The starting design is an antibody Fv modelled against the endolytic peptidoglycan transglycosylase RlpA from Alphaproteobacteria, with loops from both chains resting on the target's strands. All structures and outcomes here come from computation, and none has been measured at the bench.

The target sequence: MVSTVRHALFTLAVTAGLAASGLGATDAQARGAHAQSGVASWYGPGFQGRRTANGERFNTHAMTAAHRTLPFGTRVRVTNRTNGRSVVVRINDRGPFVGGRVIDLSNASARALGVSGTARVSLARL

The starting design: VH: QVQLVQSGAEVKKPGASVKVSCKASGYTFTDLSMHWVRQAPGQGLEWMGYIDPEDGDTKYNEKFKGKATMTSDTSASTAYMELSSLRSDDTAVYYCARASDPSGTIMAYWGQGTTVTVSS VL: DIVMTQSPSTLSASVGDRVTITCKASQSISILLAWYQQKPGKAPKLLISDASKLQSGVPSRFSGSGSGTEFTLTISSLQPDDFATYFCQQDRILPRTFGQGTKLEIK

Co-folded model of the target and the binder:
């Protein structure tokens, strides 16, 4: 019910964006080259050894992350917008499925990025 | 078609200020950060900082805090860097460079450079 | 700050030579390293990002490798257009830092 309405509103928003002309094309090109910005979080305790969506066992010490749509094995540069630090992670899991969040980092990745709770990040697919 | 065109060479006396401009074209100016890099004569490259034109956020190399001020004018698609209290060791070529992506780490597009000469 | 150290500082070579330039980081930067080429009087040109990703329009004789603290730029068969100064740059943390440069000269 709610998801059907979201899809219809999304379709209308895309159509309206195209009607705004010029700006949409330039924005899409720039955004397409650089993918995403949003909120990063990281895995809570208790995930060590559980299977991720790609079938691997989650390892808190590995530089891995969850992303909603990027192919498994994709390498992503994640930049913390507050401190300017960057890390490289490999996508091996799906999610997060919470609005505004774009990536869930392994514990090692979060520490290397200087994230203790959440942070605004930019993603670049490698 | 991404182009960064910088203002022309400047000759200044110690104690003066200079403002270097960097006019951008071929992309949406507010989408990507603009970096400044200096190169003293016969020397290597030094990263000075960047400005994010979307919100005016700046990050400076500590070495250049108080020396450099980075601003932008989004209506003119132009980034600026002002150097204050010039000394002879501020003599260098100053480059603007645009990030290749929103992560702002790699500088794919460079201006032609602006030579600033400070002489007594 | 992360210190980037290049070697050698100057390299003399002939057209057709295979040359290797090294860059060492004072702490691990993963693969977050770029290589630039600069000719006299010109702005730097990005050659390689993320240690090994060749930029569009850069000849395939250029290659990069390494991770962690040690990185190399290799030119497999040197051409006249390749005589220039080369810089590495780390992209791990602020401030961004460059190596001191390697000047590649004709022998």
């Amino acid at each position: 019910m709610v998801s059907t309405v979201r899809h219809a509103l999304f379709t209308l928003a895309v159509t309206a964006g195209l009607a705004a002309s010029g700006l949409g094309a330039t924005d899409a090109q720039a955004r397409g080259a650089h993918a995403q910005s949003g909120v990063a979080s990281w895995y809570g305790p208790g995930f060590q050894g559980r299977r991720t969506a790609n079938g691997e066992r989650f390892n808190t010490h590995a530089m891995t992350a969850a992303h909603r749509t990027l192919p498994f094995g994709t390498r992503v540069r994640v930049t913390n917008r507050t401190n300017g630090r960057s890390v490289v992670v490999r996508i091996n899991d799906r999610g997060p499925f919470v609005g505004g969040r774009v990536i869930d980092l392994s514990n090692a990745s979060a520490r290397a990025l200087g994230v203790s709770g959440t942070a605004r990040v930019s993603l670049a697919r490698l | 078609q991404v182009q960064l065109v910088q203002s022309g060479a400047e000759v200044k006396k110690p104690g003066a200020s200079v403002k270097v401009s960097c006019k951008a074209s071929g992309y949406t100016f507010t989408d990507l950060s603009m970096h400044w890099v200096r190169q003293a004569p016969g020397q290597g490259l030094e990263w000075m900082g960047y400005i994010d034109p979307e919100d005016g956020d700046t990050k400076y190399n500590e070495k250049f805090k108080g020396k450099a001020t980075m601003t932008s004018d989004t209506s003119a698609s132009t980034a600026y860097m002002e150097l204050s209290s010039l000394r002879s060791d501020d003599t260098a070529v100053y480059y603007c460079a645009r990030a290749s992506d929103p992560s702002g780490t790699i500088m794919a597009y460079w201006g032609q450079g602006t030579t600033v000469t400070v002489s007594s | 700050d992360i210190v980037m150290t290049q070697s050698p500082s100057t390299l003399s070579a002939s057209v057709g030579d295979r040359v290797t330039i090294t860059c060492k980081a004072s702490q691990s930067i993963s693969i977050l390293l770029a290589w630039y080429q600069q000719k006299p009087g010109k702005a730097p040109k990005l050659l390689i990002s993320d240690a090994s990703k060749l930029q569009s329009g850069v000849p395939s004789r250029f290659s990069g490798s390494g991770s962690g603290t040690e990185f190399t730029l290799t030119i497999s068969s040197l051409q006249p257009d390749d005589f220039a100064t080369y810089f590495c740059q780390q992209d791990r943390i602020l401030p961004r830092t460059f190596g001191q440069g390697t000047k590649l000269e004709i022998k």

Residues are numbered sequentially along each chain, not by an antibody scheme. Target R77 is surrounded: heavy D101 and light D50 form salt bridges with it, heavy S103 and T105 hydrogen-bond to it, and heavy I106 and light L32 lie against it. Light I31, L32, R92 and L94 follow the target strand from G84 to V88, while heavy D52 pairs with target R81.

What happens with heavy S103T, which adds a methyl group to the CDR-H3 serine that hydrogen-bonds to target R77? The variant ranks far lower and has no reliable placement on the target. Threonine keeps the hydroxyl, so its branched shape may be hard to accommodate in this version of the interface. The start remains the parent sequence, the best design so far, on which each trial builds.

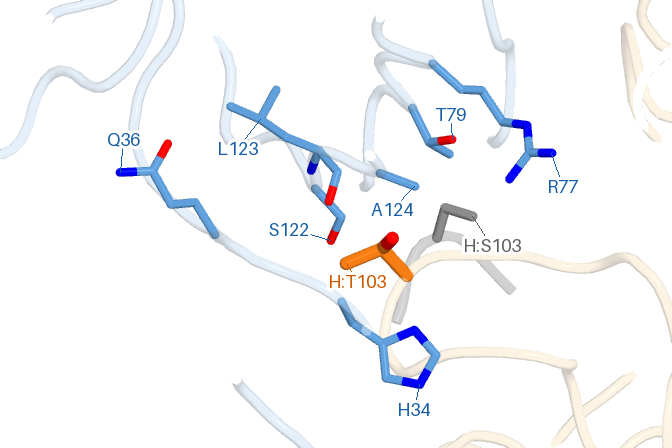
Heavy S103T is overlaid on the parent's pose near target R77, T79 and S122, with the old side chain gray, the new one orange and target residues blue. Each close-up shows one of several predicted models, with close polar atoms joined by dashes; the discussion ignores those that don't recur across predictions.

How does heavy D52R+I106L fare, changing both the CDR-H2 partner of target R81 and a CDR-H3 residue lying against target R77? It ranks far lower, and no dependable binding arrangement emerges. Facing one arginine with another plausibly turns attraction into repulsion, but the leucine may share the blame.

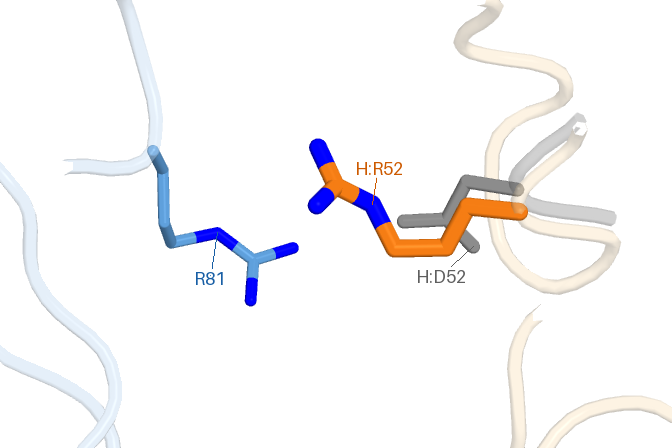
Heavy D52R is overlaid on the parent's pose beside target R81.

What about heavy S103T + light R92T? The serine bonds to target R77, while light R92, in CDR-L3, pairs backbone to backbone with target S86 and also hydrogen-bonds to the backbone of target S86 and A112, close to the like charge of target R85. The pair ranks far lower, with no trustworthy pose. Since heavy S103T does that alone, we learn little about light R92T.

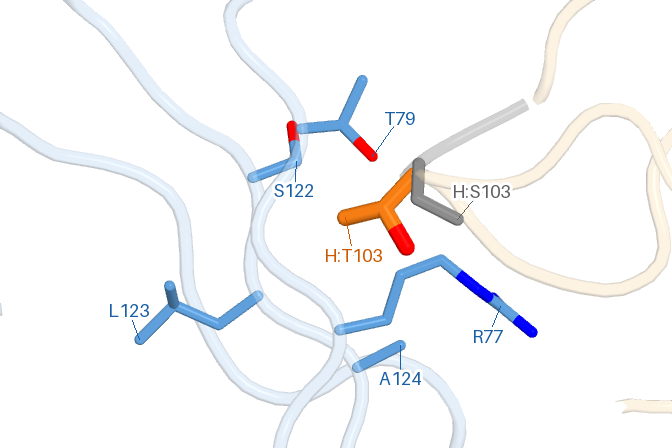
Heavy S103T is shown on the parent's pose with target R77, T79 and S122 to A124.

Light I31, in CDR-L1, rests on target V88, so what does light I31Y do? This design ranks far lower and cannot be placed with confidence. The aromatic ring may be too bulky for a spot that suits isoleucine.

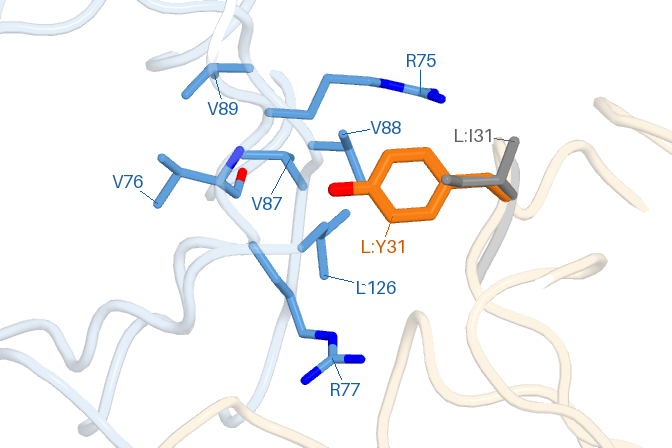
Light I31Y is laid onto the parent's pose near target R75, V88 and L126.

Does it matter if light D91L replaces a CDR-L3 aspartate that only grazes target S86? The variant ranks far higher and becomes the parent sequence. Leucine also just grazes S86, so direct contact does not explain the gain. Perhaps an uncharged side chain is easier to bury among the antibody's own loops and helps settle their shape.

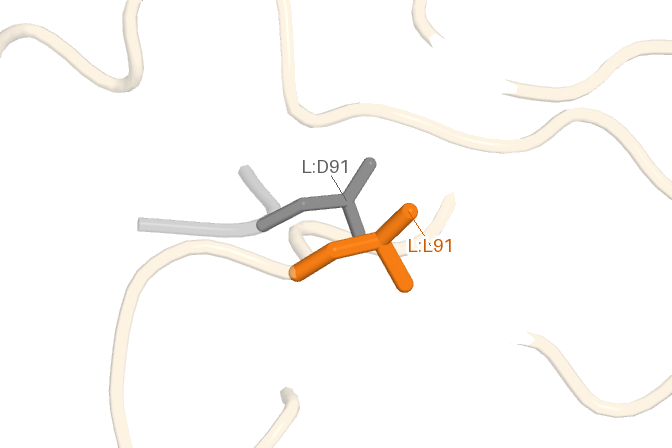
Light D91L is shown with no target residue near enough to draw.

On this new background, what follows from light R92W, replacing the arginine that bonds to the backbone of target S86 and A112 near target R85? It ranks far lower, and its position on the target is uncertain. Tryptophan removes the like charge, but its rigid ring probably cannot reproduce arginine's reach and hydrogen bonding.

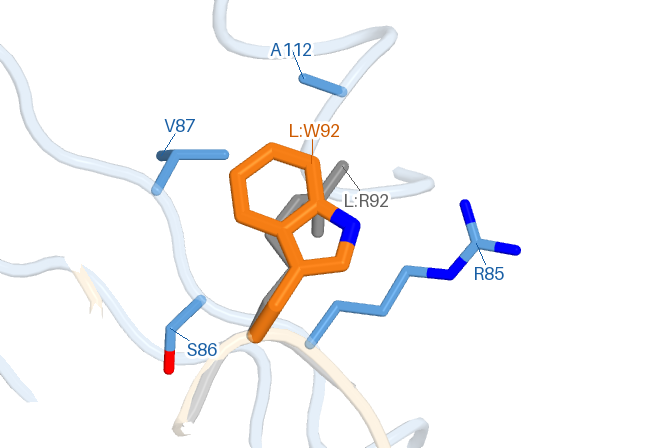
Light R92W is overlaid on the parent's pose with target R85, S86, V87 and A112.

And heavy S103T with light L91 in place, where the serine only brushes target R77, T79 and S122? Here it ranks higher and is carried forward. The threonine hydrogen-bonds to target R77, makes a backbone hydrogen bond to T79, and nestles against T79, S122, L123 and A124. Heavy D101 gains contact with target A124, while heavy D31 loses a salt bridge to target R31 and heavy T105 loses contact with target T79. Only light D91L separates this from the first trial, so it presumably lets CDR-H3 sit where the extra methyl fits. A substitution's value can depend on the other chain.

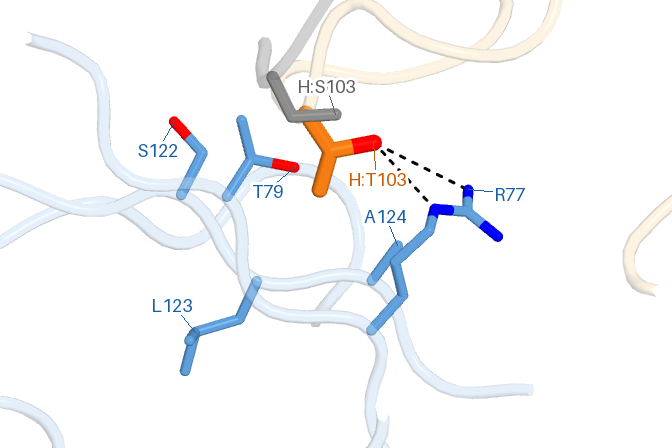
Heavy S103T appears among target R77, T79, S122, L123 and A124.

What if heavy T103D puts a negative charge where that threonine meets target R77, T79 and S122 to A124? The design ranks far lower. Aspartate merely leans on R77 without forming a salt bridge, the threonine's other contacts vanish, and light L91 loses the backbone hydrogen bond to target S86 that it has in the parent sequence. A snug, neutral fit seems to matter more here than an opposite charge.

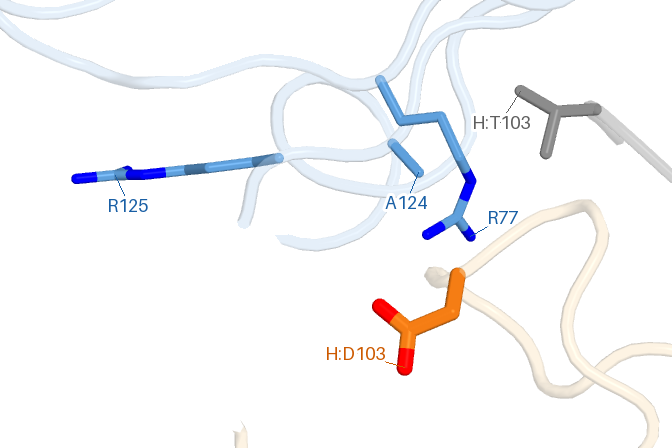
Heavy T103D is shown in the variant's pose with target R77, A124 and R125.

Heavy I106 lies against target R77, so how does the interface respond to heavy I106P? This variant ranks far lower. Proline scarcely reaches R77, the pose moves, and light L91 and R92 lose hydrogen bonding to target S86. Proline's shorter reach and constrained backbone probably reshape CDR-H3, with effects that spread to the light chain.

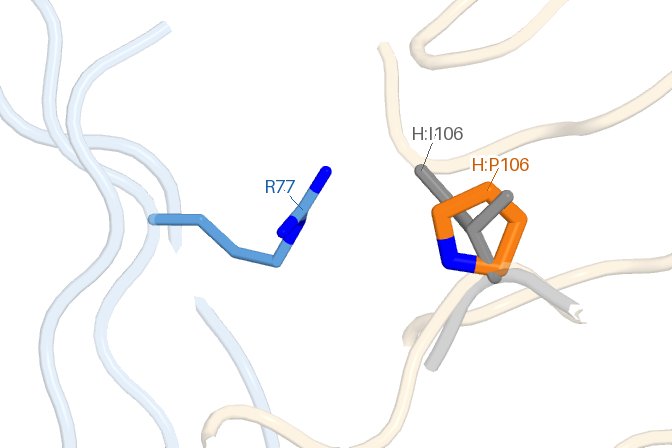
Heavy I106P is shown in the variant's pose beside target R77.

What comes of heavy L32H + light R92T, pairing a CDR-H1 leucine that has no consistent target contact with the arginine that bonds to target S86 and A112? Together they rank lower. The histidine touches target G32, and heavy D52 and E54 pick up target H34. Light T92 keeps only the backbone pairing with target S86, and heavy D101, P102 and T103 lose their respective contact with target A124 and backbone bonds to target S122 and T79. The new contacts apparently fail to repay the losses, though neither substitution can be blamed alone.

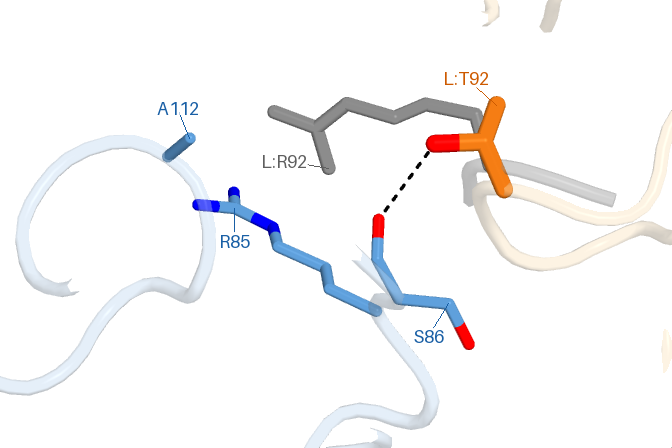
Light R92T appears with target R85, S86 and A112.

How about reversing the charge with light R92E, where the arginine bonds to target S86 and A112 and target R85 lies nearby? The result ranks far lower. The backbone pairing with S86 survives, but the other bonds go and no salt bridge to R85 appears. The likely reason is that backbone carbonyls need hydrogen-bond donors, which arginine's side chain supplies and glutamate's does not.

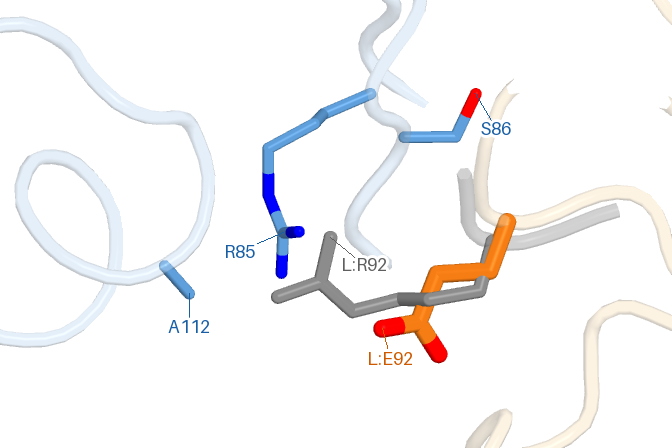
Light R92E is drawn beside target R85, S86 and A112.

What is the effect of light L91V, shortening a residue whose backbone hydrogen-bonds to target S86? Valine ranks lower than leucine. That bond stays, but heavy T103 loses its backbone bond to target T79. Valine may support the neighbouring loops less well, which would fit the earlier link between these two positions.

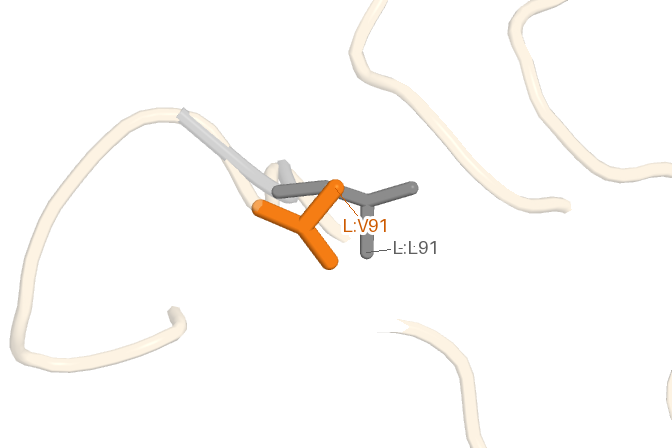
Light L91V is shown in the variant's pose, with no target residue within drawing range.

Where does heavy S100A + light S30D land, given that the CDR-H3 serine has no lasting target contact and the CDR-L1 serine only skims target V88? It ranks higher, and both substitutions join the parent sequence. Alanine still makes no regular contact and aspartate still skims V88, so the contacts offer no explanation. Loop shape, or a distant attraction to this arginine-rich target, could contribute, but the two substitutions are not tested separately.

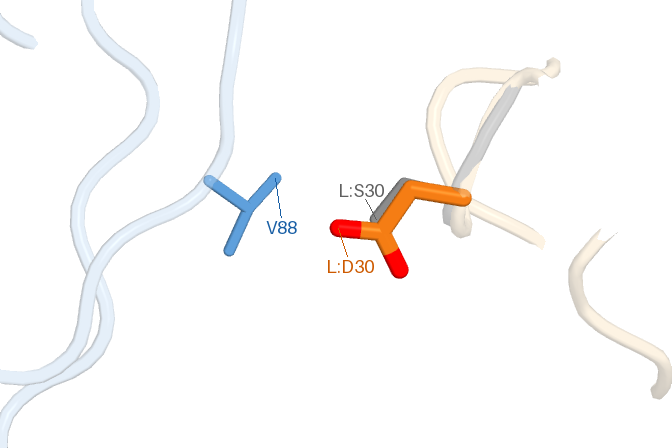
Light S30D appears next to target V88.

What does light K53E do in CDR-L2, where the lysine lightly touches target R125 and L126? It ranks far lower. Glutamate holds no stable target contact, the antibody shifts, and heavy P102 comes away from target A35. One possibility is that the lysine balances nearby light D50 or the target's chain end, and a glutamate repels them instead.

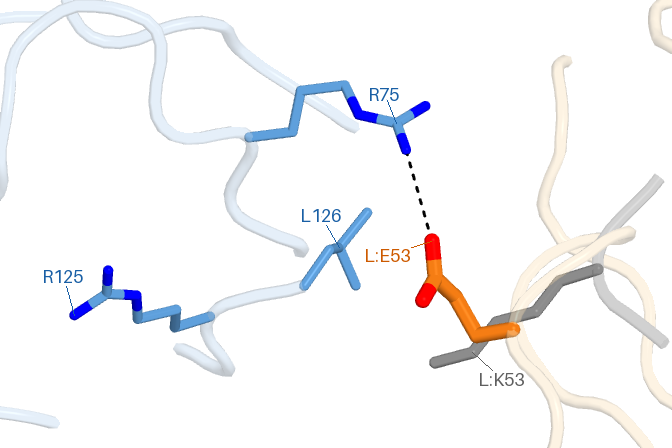
Light K53E is drawn with target R75, R125 and L126.

The best design overall carries heavy S100A+S103T and light S30D+D91L. It ranks far higher than the start, and its interface is predicted with confidence.

Its sequence: VH: QVQLVQSGAEVKKPGASVKVSCKASGYTFTDLSMHWVRQAPGQGLEWMGYIDPEDGDTKYNEKFKGKATMTSDTSASTAYMELSSLRSDDTAVYYCARAADPTGTIMAYWGQGTTVTVSS VL: DIVMTQSPSTLSASVGDRVTITCKASQSIDILLAWYQQKPGKAPKLLISDASKLQSGVPSRFSGSGSGTEFTLTISSLQPDDFATYFCQQLRILPRTFGQGTKLEIK

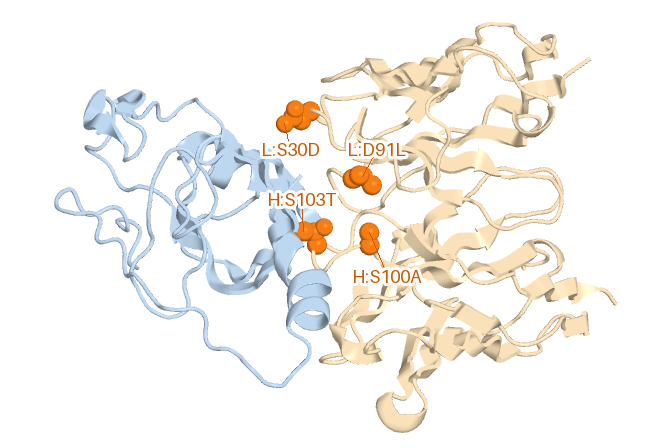
The whole final complex shows the target in pale blue and the binder in pale orange, with side chains that differ from the start as orange spheres.

So what does this target want from a binder? The predictions favor enclosing target R77 with acids at heavy 101 and light 50, hydroxyls at heavy 103 and 105, and aliphatic side chains at heavy 106 and light 32. Along target G84 to V88, they favor isoleucine at light 31 and an arginine at light 92 that can donate hydrogen bonds to the target backbone. Leucine is preferred to aspartate or valine at light 91, and with it in place, threonine at heavy 103 fits against target T79 and S122 to A124.

The predictions disfavor large aromatics at light 31 and 92, proline at heavy 106 and, less certainly, arginine at heavy 52. They also warn against adding acids simply because the target is rich in arginine: aspartate at light 30 is part of a higher-ranking pair, but acids at heavy 103, light 92 and light 53 all rank far lower.